# Substitutions in a minibinder against a Paenibacillus YopX family protein

Target, a YopX family protein from Paenibacillus, or possibly one domain of it: MGREIKFRAWDKSFKRMFVPSQIDYELGGELEDSKKENVHVWRKPFDGENANWSSSGHYIHGKDVELMQYTGLKDKNGREIYEGDIVLEDYFSNVNPNDHSDDEYIDDTPRKFIICYDSNQGRYKAVPPETYRINAGNGGWTGYDVRGYKAEVIGNIYENPELIEV

Starting minibinder, 83 residues: MSDLEIKVEGDTITLKVPLNEEEYLQGIIRPEGDGNKAEISDVDAKGKIKRTSSYLFFKLEDLDNAIKYFEELAEAKRELLKE

Backbone model:
Amino acid sequence: MGREIKFRAWDKSFKRMFVPSQIDYELGGELEDSKKENVHVWRKPFDGENANWSSSGHYIHGKDVELMQYTGLKDKNGREIYEGDIVLEDYFSNVNPNDHSDDEYIDDTPRKFIICYDSNQGRYKAVPPETYRINAGNGGWTGYDVRGYKAEVIGNIYENPELIEV
Amino acid sequence: MSDLEIKVEGDTITLKVPLNEEEYLQGIIRPEGDGNKAEISDVDAKGKIKRTSSYLFFKLEDLDNAIKYFEELAEAKRELLKE
Repeated sequence: MGREIKFRAWDKSFKRMFVPSQIDYELGGELEDSKKENVHVWRKPFDGENANWSSSGHYIHGKDVELMQYTGLKDKNGREIYEGDIVLEDYFSNVNPNDHSDDEYIDDTPRKFIICYDSNQGRYKAVPPETYRINAGNGGWTGYDVRGYKAEVIGNIYENPELIEV
Repeated sequence: MSDLEIKVEGDTITLKVPLNEEEYLQGIIRPEGDGNKAEISDVDAKGKIKRTSSYLFFKLEDLDNAIKYFEELAEAKRELLKE
């Protein structure tokens, strides 16, 4: 079975989440931009935005969206976990129900984490909010393994920034 | 109150809306295939295109909707630039 590849995107201008139907790596205009700005995405009109445009489409420059990849993991309720999601864990522990190691600490206090991609190690991590707020953007993240079986998606950093404040 | 500037030259429609003192949003609408293509760009005060923000494809009967979208995008970008 192949790896499922899918994305969601945040429209930075209209501040709304969408699922892009197309992601293009070609230049979208005359402006030279050698990096992520060479990317465009196709966005269907939002509800109430120029409704009934059966032939219209919105081809948006990569600087005007934030792309978030599906991690391939689901939370304890079967909800798909995406980059940028905010998850709540019932306890902070690496205790696996099928692994009875006694050297693990179990903390019953629910904790929030932001799901981030750590490009230094090539994997997703559950990053504490305090660590997330001080990240320098070097493509690396300090955090924990993402363990969907004990996590619940409660929002994301774009639609629910209030969940990681304070 | 609208500060939308519209100019028609031949089959080309040019839209402009100021975003702030240094930038404006420009839409250039031209025929494309059996419809129209709008190239919407952020442009500096000297007229240099900073980037093409989006493309919009539409039939001529949707021109009013395309202009309304352009105005809505300009307002959204004005708010974003305040942040």

The site centred on the target strand running from Gly57 to His61. Strand 5 of the binder paired with it through backbone hydrogen bonds from Ser53, Tyr55 and Phe57. Binder helix 1 lay against the target loops bearing Phe14, Glu49, Asn50 and Trp53, while binder Arg51 and Lys77 formed salt bridges with target Asp64.

All structures and binding outcomes described here were computed, and none was measured. Each candidate was made from, and compared with, the working design, meaning the best design up to that point.

## 1. Y55R

With Y55R in the binder, the complex was predicted to form less readily. Binder Tyr55 had rested against target His40 and Tyr59 and shared a backbone hydrogen bond with the latter. The candidate could not be placed reliably, but a flexible, charged arginine was plausibly a poor replacement for a ring between aromatic neighbours.

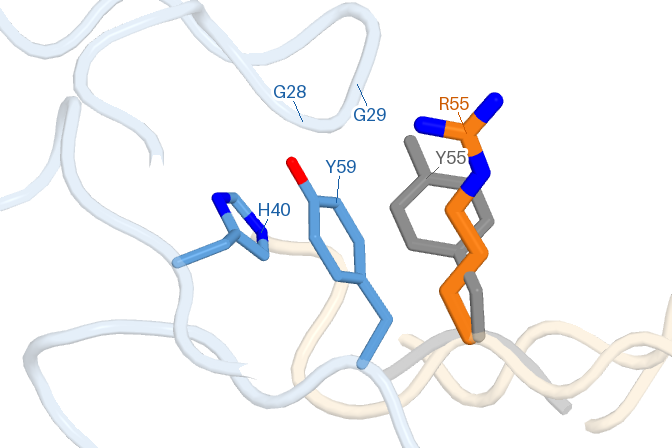
Y55R overlaid on the earlier pose, with the old side chain in gray, the new one in orange and target Gly28, Gly29, His40 and Tyr59 in blue. Throughout, dashed lines are the polar contacts of just the one model drawn; the discussion ignores those that don't recur across predictions.

## 2. Y69F

For predicted binding, Y69F was strongly detrimental. Tyr69, on binder helix 1, had contacted target Phe14, Glu49 and His58, and the candidate gave no dependable complex. Because only the hydroxyl was removed, the result suggested a polar role for that group in addition to the packing of the ring.

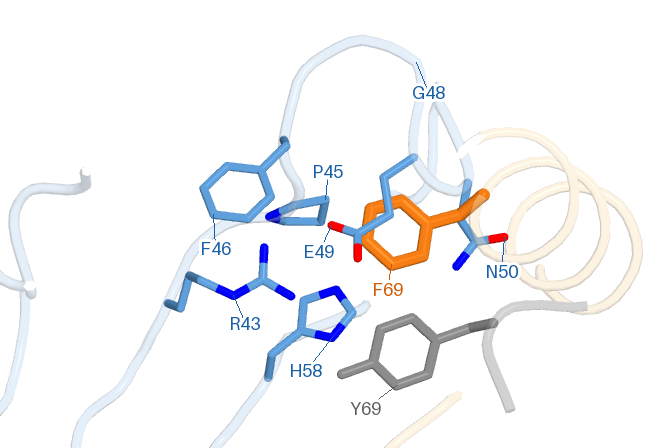
Y69F overlaid on the earlier pose, near target Arg43, Glu49, Asn50 and His58.

## 3. K68R

The conservative helix 1 substitution K68R left predicted binding about as it was. Lysine and arginine both only grazed target Asn50, consistent with a peripheral position. Binder Tyr69 lost its packing against target Glu49 at no evident cost, and the substitution was not retained.

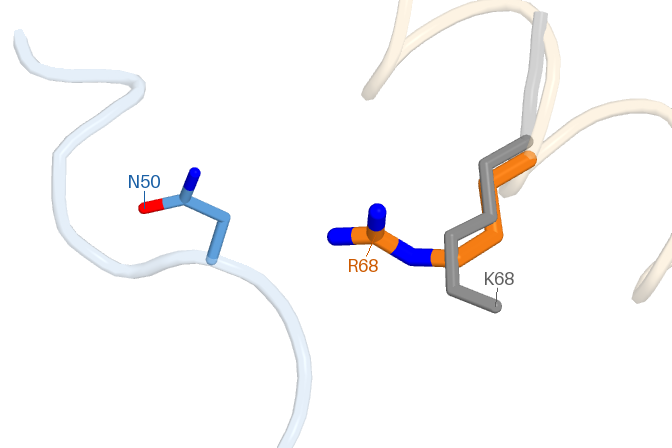
K68R beside target Asn50.

## 4. E72F

Built from the working design, the E72F candidate was predicted to be much the weaker binder. Glu72 on binder helix 1 had sat close to the like charge of target Glu49, yet phenylalanine left the binding mode unresolved. Removing the charge was therefore not sufficient, perhaps because a rigid ring fitted poorly beside this target loop.

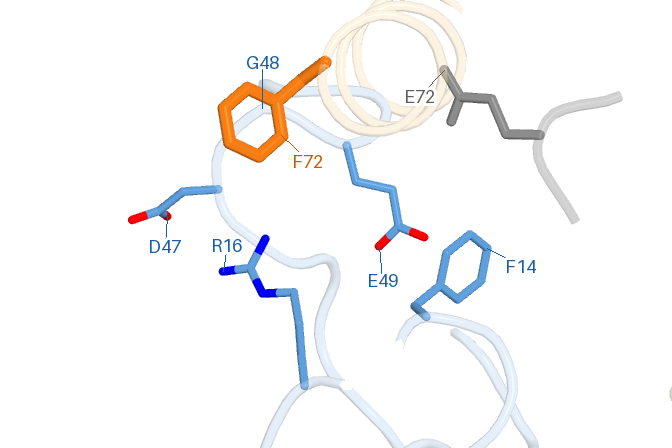
E72F overlaid on the earlier pose, near target Phe14, Arg16 and Glu49.

## 5. D42E

In models of the complex, the D42E candidate bound far less favorably than the working design. Asp42, on binder strand 4, had made no persistent contact with the target, and the candidate's placement was uncertain. The contacts did not explain so large an effect from one added methylene.

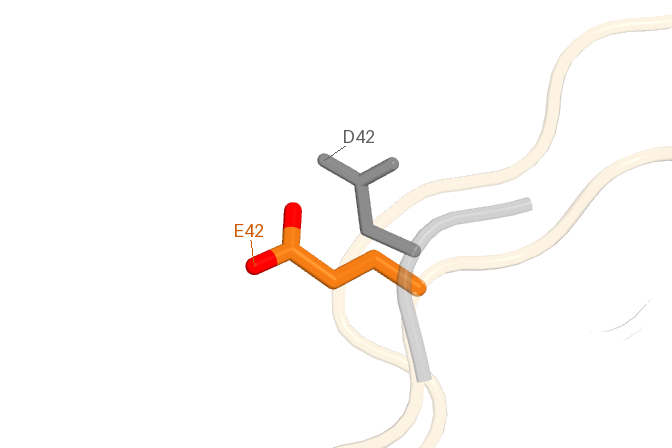
D42E overlaid on the earlier pose, with no target residue near enough to be drawn.

## 6. S54V/N65V

When the binder carried S54V/N65V, the complex was expected to form much less readily. Ser54 on binder strand 5 had touched target Ile60, and Asn65 on helix 1 had lain against target Asn50 and Trp53. No trustworthy arrangement emerged. Valine lacks polar groups and is a poor helix former, but neither substitution could be blamed separately.

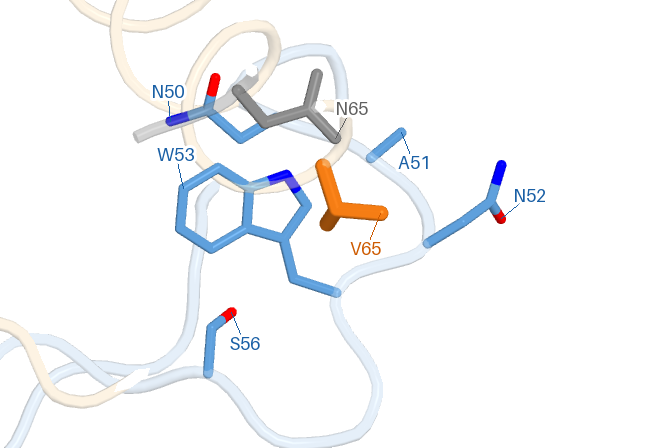
N65V overlaid on the earlier pose, near target Asn50, Trp53 and Ser56.

## 7. I49F/A76S

I49F/A76S was detrimental to computed binding. Ile49, in a binder loop, had only brushed target Leu31, whereas Ala76 on helix 1 had nestled against target Ser13 and Phe14. The new contacts could not be established. Either extra bulk in the loop or a hydroxyl beside the target's phenyl ring may have been responsible.

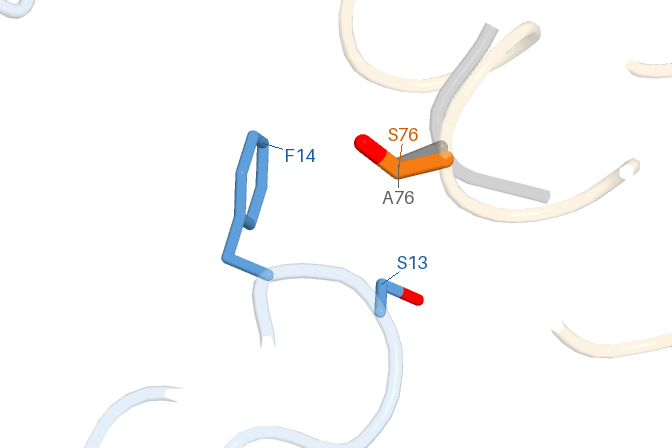
A76S beside target Ser13 and Phe14.

## 8. F57Y/E72A

The double substitution F57Y/E72A greatly weakened predicted binding and gave no well-defined complex. Binder Phe57 had packed against target Trp42 and Tyr59, where an added hydroxyl might be hard to accommodate. Alanine at binder position 72 removed the charge near target Glu49, but also most of the side chain. The two effects were not separable.

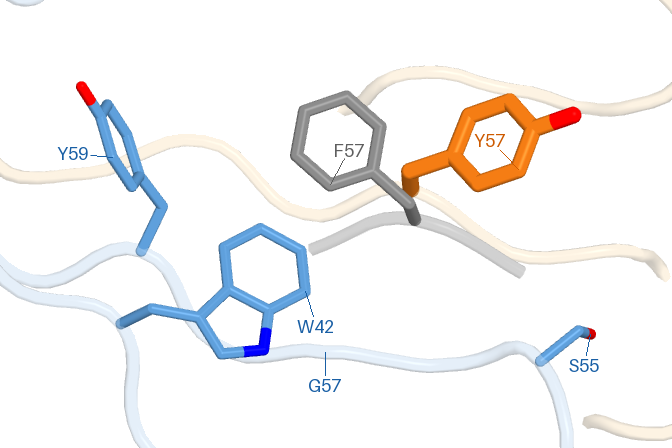
F57Y overlaid on the earlier pose, near target Trp42, Ser55, Gly57 and Tyr59.

## 9. T52Y

The T52Y candidate, made from the still unchanged starting design, was the weaker binder in prediction. Thr52 on binder strand 5 had made glancing contact with target Leu31, His40 and His61. Tyrosine may have been too large there, although the model was too uncertain to show this.

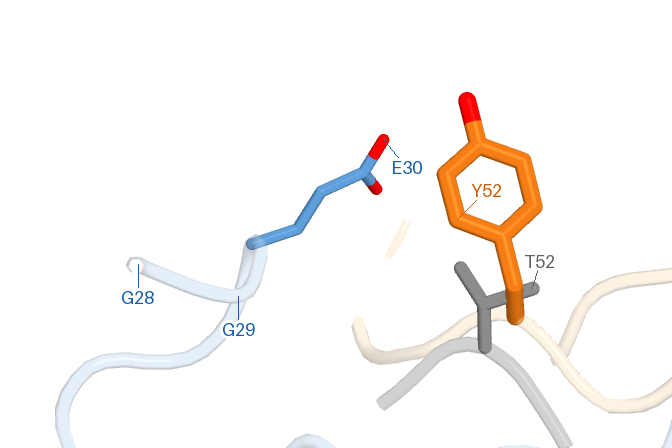
T52Y near target Gly28, Gly29 and Glu30.

## 10. L56S/E72M

In the modelled complex, the L56S/E72M candidate bound more favorably than the working design. Binder Leu56 had leaned on target Trp53 and His58, whereas Ser56 formed a hydrogen bond to that histidine. Binder Met72 packed against target Glu49, replacing a like-charge pairing, while binder Phe58 lost contact with target Trp53.

A neutral, flexible methionine may have relieved repulsion while fitting where phenylalanine had not, though the new hydrogen bond could equally account for the gain. Both substitutions were carried forward.

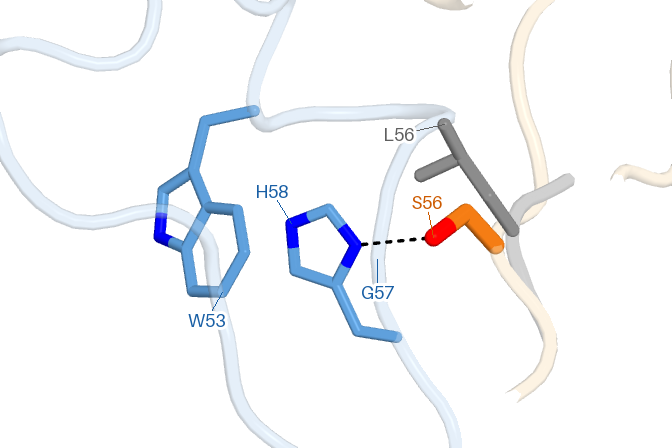
L56S beside target Trp53, Gly57 and His58.

## 11. V8A/S54N

After V8A/S54N, the complex was predicted to form more readily. Position 8, on binder strand 1, made no lasting target contact with either side chain. Binder Ser54 had packed against target Ile60, while Asn54 only skimmed target His58, Tyr59 and Ile60. Binder Asp42 also came near the like-charged target Asp64. These contacts offered no clear reason for the improvement, but both substitutions entered the working design.

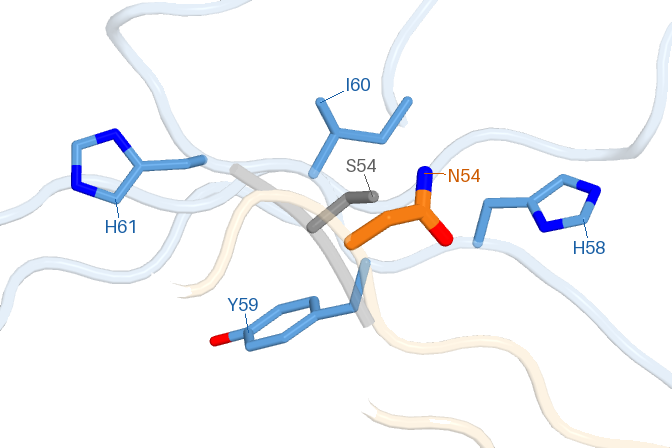
S54N alongside target His58, Tyr59, Ile60 and His61.

## 12. N54L/K77R

For modelled binding, N54L/K77R was detrimental. Binder Leu54 gained packing and a backbone hydrogen bond with target Tyr59, and Arg77 on helix 1 kept the salt bridge to target Asp64. Binder Phe57 and Phe58 picked up target Trp53 and Ser55, respectively, while binder Met72 lost target Glu49. Added contacts thus did not ensure a better prediction, and the cause of the decline remained unclear.

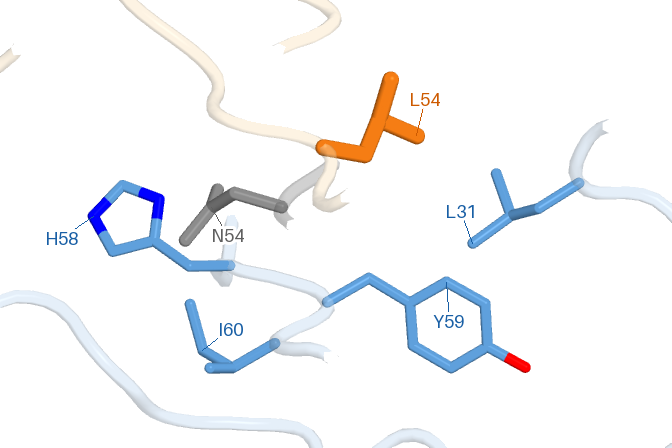
N54L near target Leu31, His58, Tyr59 and Ile60.

## 13. Y55I

The aromatic-to-aliphatic substitution Y55I sharply weakened computed binding. Binder Tyr55 had still lain against target His40 and Tyr59, and with isoleucine no convincing placement was found. Together with Y55R, this suggested that the site favored a flat ring and that hydrophobicity alone was inadequate.

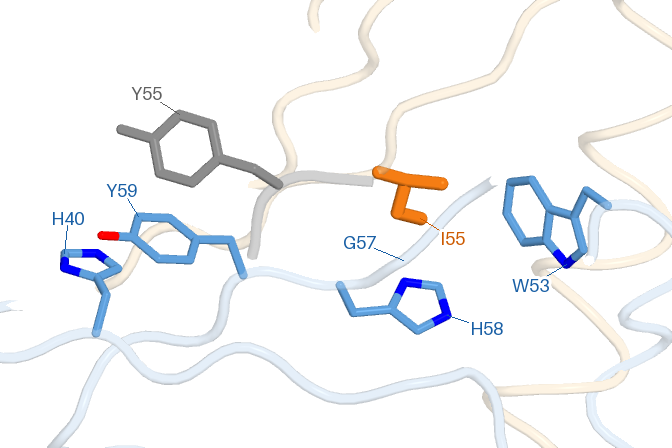
Y55I overlaid on the earlier pose, near target His40, His58 and Tyr59.

## 14. K68N/L73Y

Derived from the working design, the K68N/L73Y candidate was predicted to be by far the weaker binder. On binder helix 1, Asn68 lightly touched target Asn50, where Lys68 had no steady contact. Binder Tyr73 kept the leucine's contact with target Phe14 and added Ser13.

Elsewhere, binder Asn65 gained packing against target Asn50, but binder Arg51 lost its packing against target His61 and Lys63. The bulkier tyrosine may have altered how the helix sat, although its effect was not isolated.

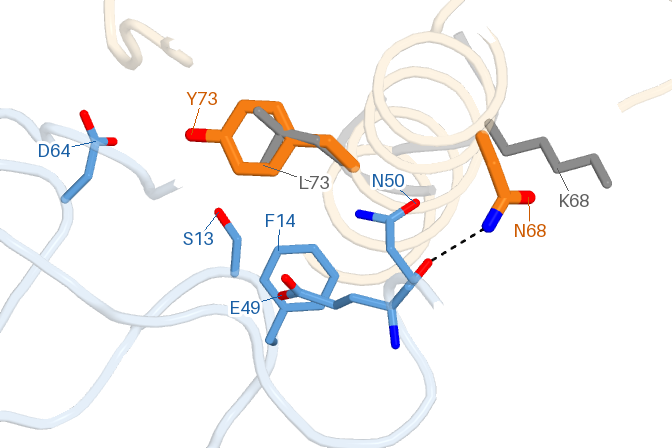
K68N/L73Y with target Ser13, Phe14, Glu49, Asn50 and Asp64.

## 15. S53T

In the computed complex, the S53T candidate bound far more favorably than the working design and replaced it. Binder Ser53 had paired with the backbone of target His61, whereas Thr53 made a backbone hydrogen bond to target His40. Binder Thr52 took over from Arg51 in packing against target His61 and Lys63, and formed a hydrogen bond to target Asp64. Binder Asp42 no longer lay near that acidic residue.

In this design, binder Asn54 also formed hydrogen bonds to target Asp64 and the His61 backbone, and binder Tyr55 reached target Leu27 and Gly28. Threonine is β-branched and favors extended conformations, so it may have settled strand 5 into a better fit.

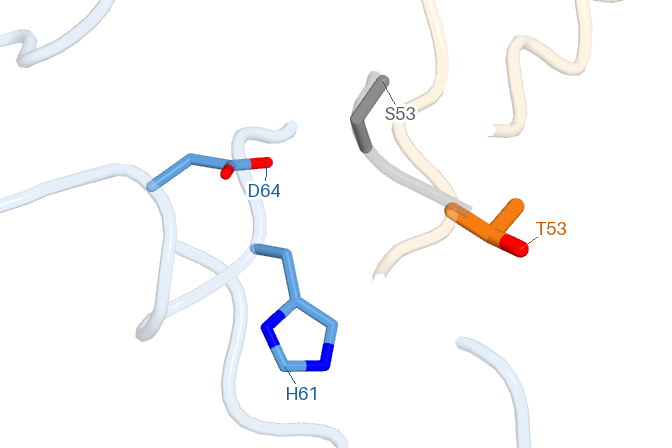
S53T near target His61 and Asp64.

## 16. N54S/Y55M

With N54S/Y55M, the complex was expected to form far less readily, and its geometry was left in doubt. Serine may have been too short to keep the hydrogen bonds from binder Asn54 to target His61 and Asp64. Methionine removed the binder ring that had met target Leu27, Gly28, His40 and Tyr59. Either loss could have contributed.

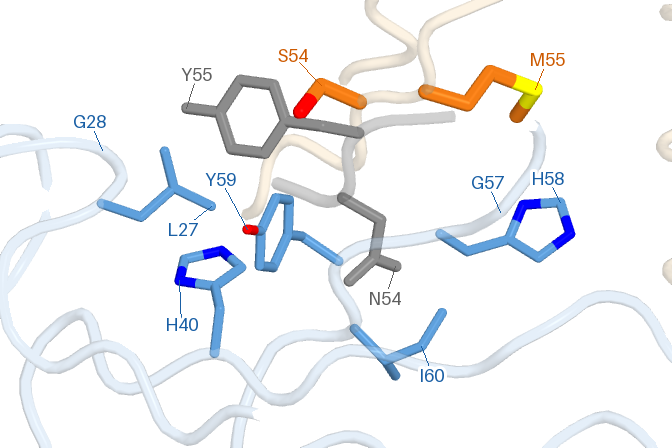
N54S/Y55M overlaid on the earlier pose, near target Leu27, Gly28, His40, Tyr59 and Ile60.

## 17. Y55F/F57L

Y55F/F57L was highly detrimental to predicted binding, and the binder shifted on the target. Binder Phe55 lost the tyrosine's contacts and only grazed target Gly57 and His58. Binder Leu57 gave up target Trp42 and Tyr59 for faint contact with Trp53 and Ser56. Neither position kept its backbone hydrogen bond.

Binder Thr52 also lost its hold on target His61, Lys63 and Asp64. Binder Arg51 engaged target His61 and Asp64 instead, and binder Asp42 again approached the latter. The tyrosine hydroxyl, the Phe57 ring or both probably helped to align the binder strand.

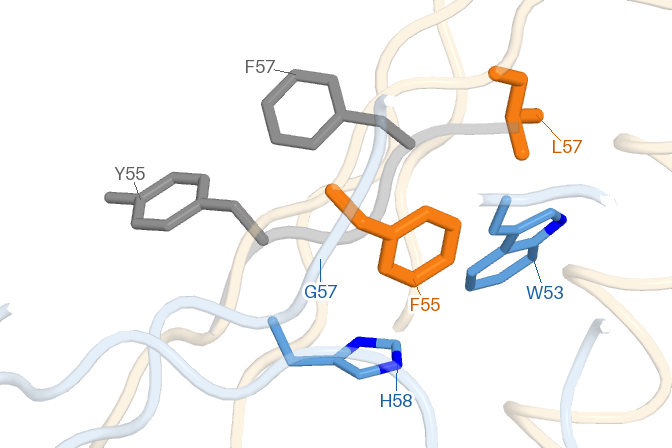
Y55F/F57L with the old binder overlaid on the new pose, near target Trp53, Gly57 and His58.

## Final design and target preferences

The best design was candidate 15, which carried V8A/S53T/S54N/L56S/E72M. It was predicted to bind far better than the starting design, and its interface was modelled with confidence.

Final sequence: MSDLEIKAEGDTITLKVPLNEEEYLQGIIRPEGDGNKAEISDVDAKGKIKRTTNYSFFKLEDLDNAIKYFEMLAEAKRELLKE

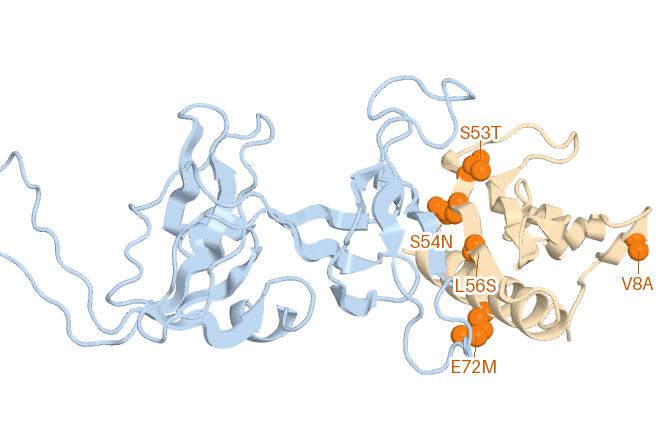
The whole final complex, with the target in pale blue, the binder in pale orange and the side chains that differ from the start as orange spheres.

The predictions favored a binder strand paired with the target strand and anchored by aromatic side chains: binder Tyr55 against target His40 and Tyr59, and binder Phe57 against target Trp42 and Tyr59. Around these, they favored small polar residues. Binder Thr52 and Asn54 supplied hydrogen bonds to target Asp64, and binder Ser56 to target His58. Threonine at binder position 53 was the only gain traced to a single substitution.

On binder helix 1, the predictions favored tyrosine at position 69, whose hydrogen bond to target Arg43 in the final model may explain why phenylalanine fared so poorly. Binder Met72, Leu73 and Ala76 gave target Phe14 a nonpolar, non-aromatic surface. Binder Asn65 added hydrogen bonds to target Asn50, and binder Lys77 a salt bridge to target Asp64.

The predictions disfavored replacing binder Tyr55 or Tyr69, placing an aromatic ring at position 52 or 72 and, for unexplained reasons, lengthening Asp42. Changes to binder Phe57, Asn65, Leu73, Ala76 and Lys77 lost ground only in pairs of substitutions, so the case for preserving each of them was less direct.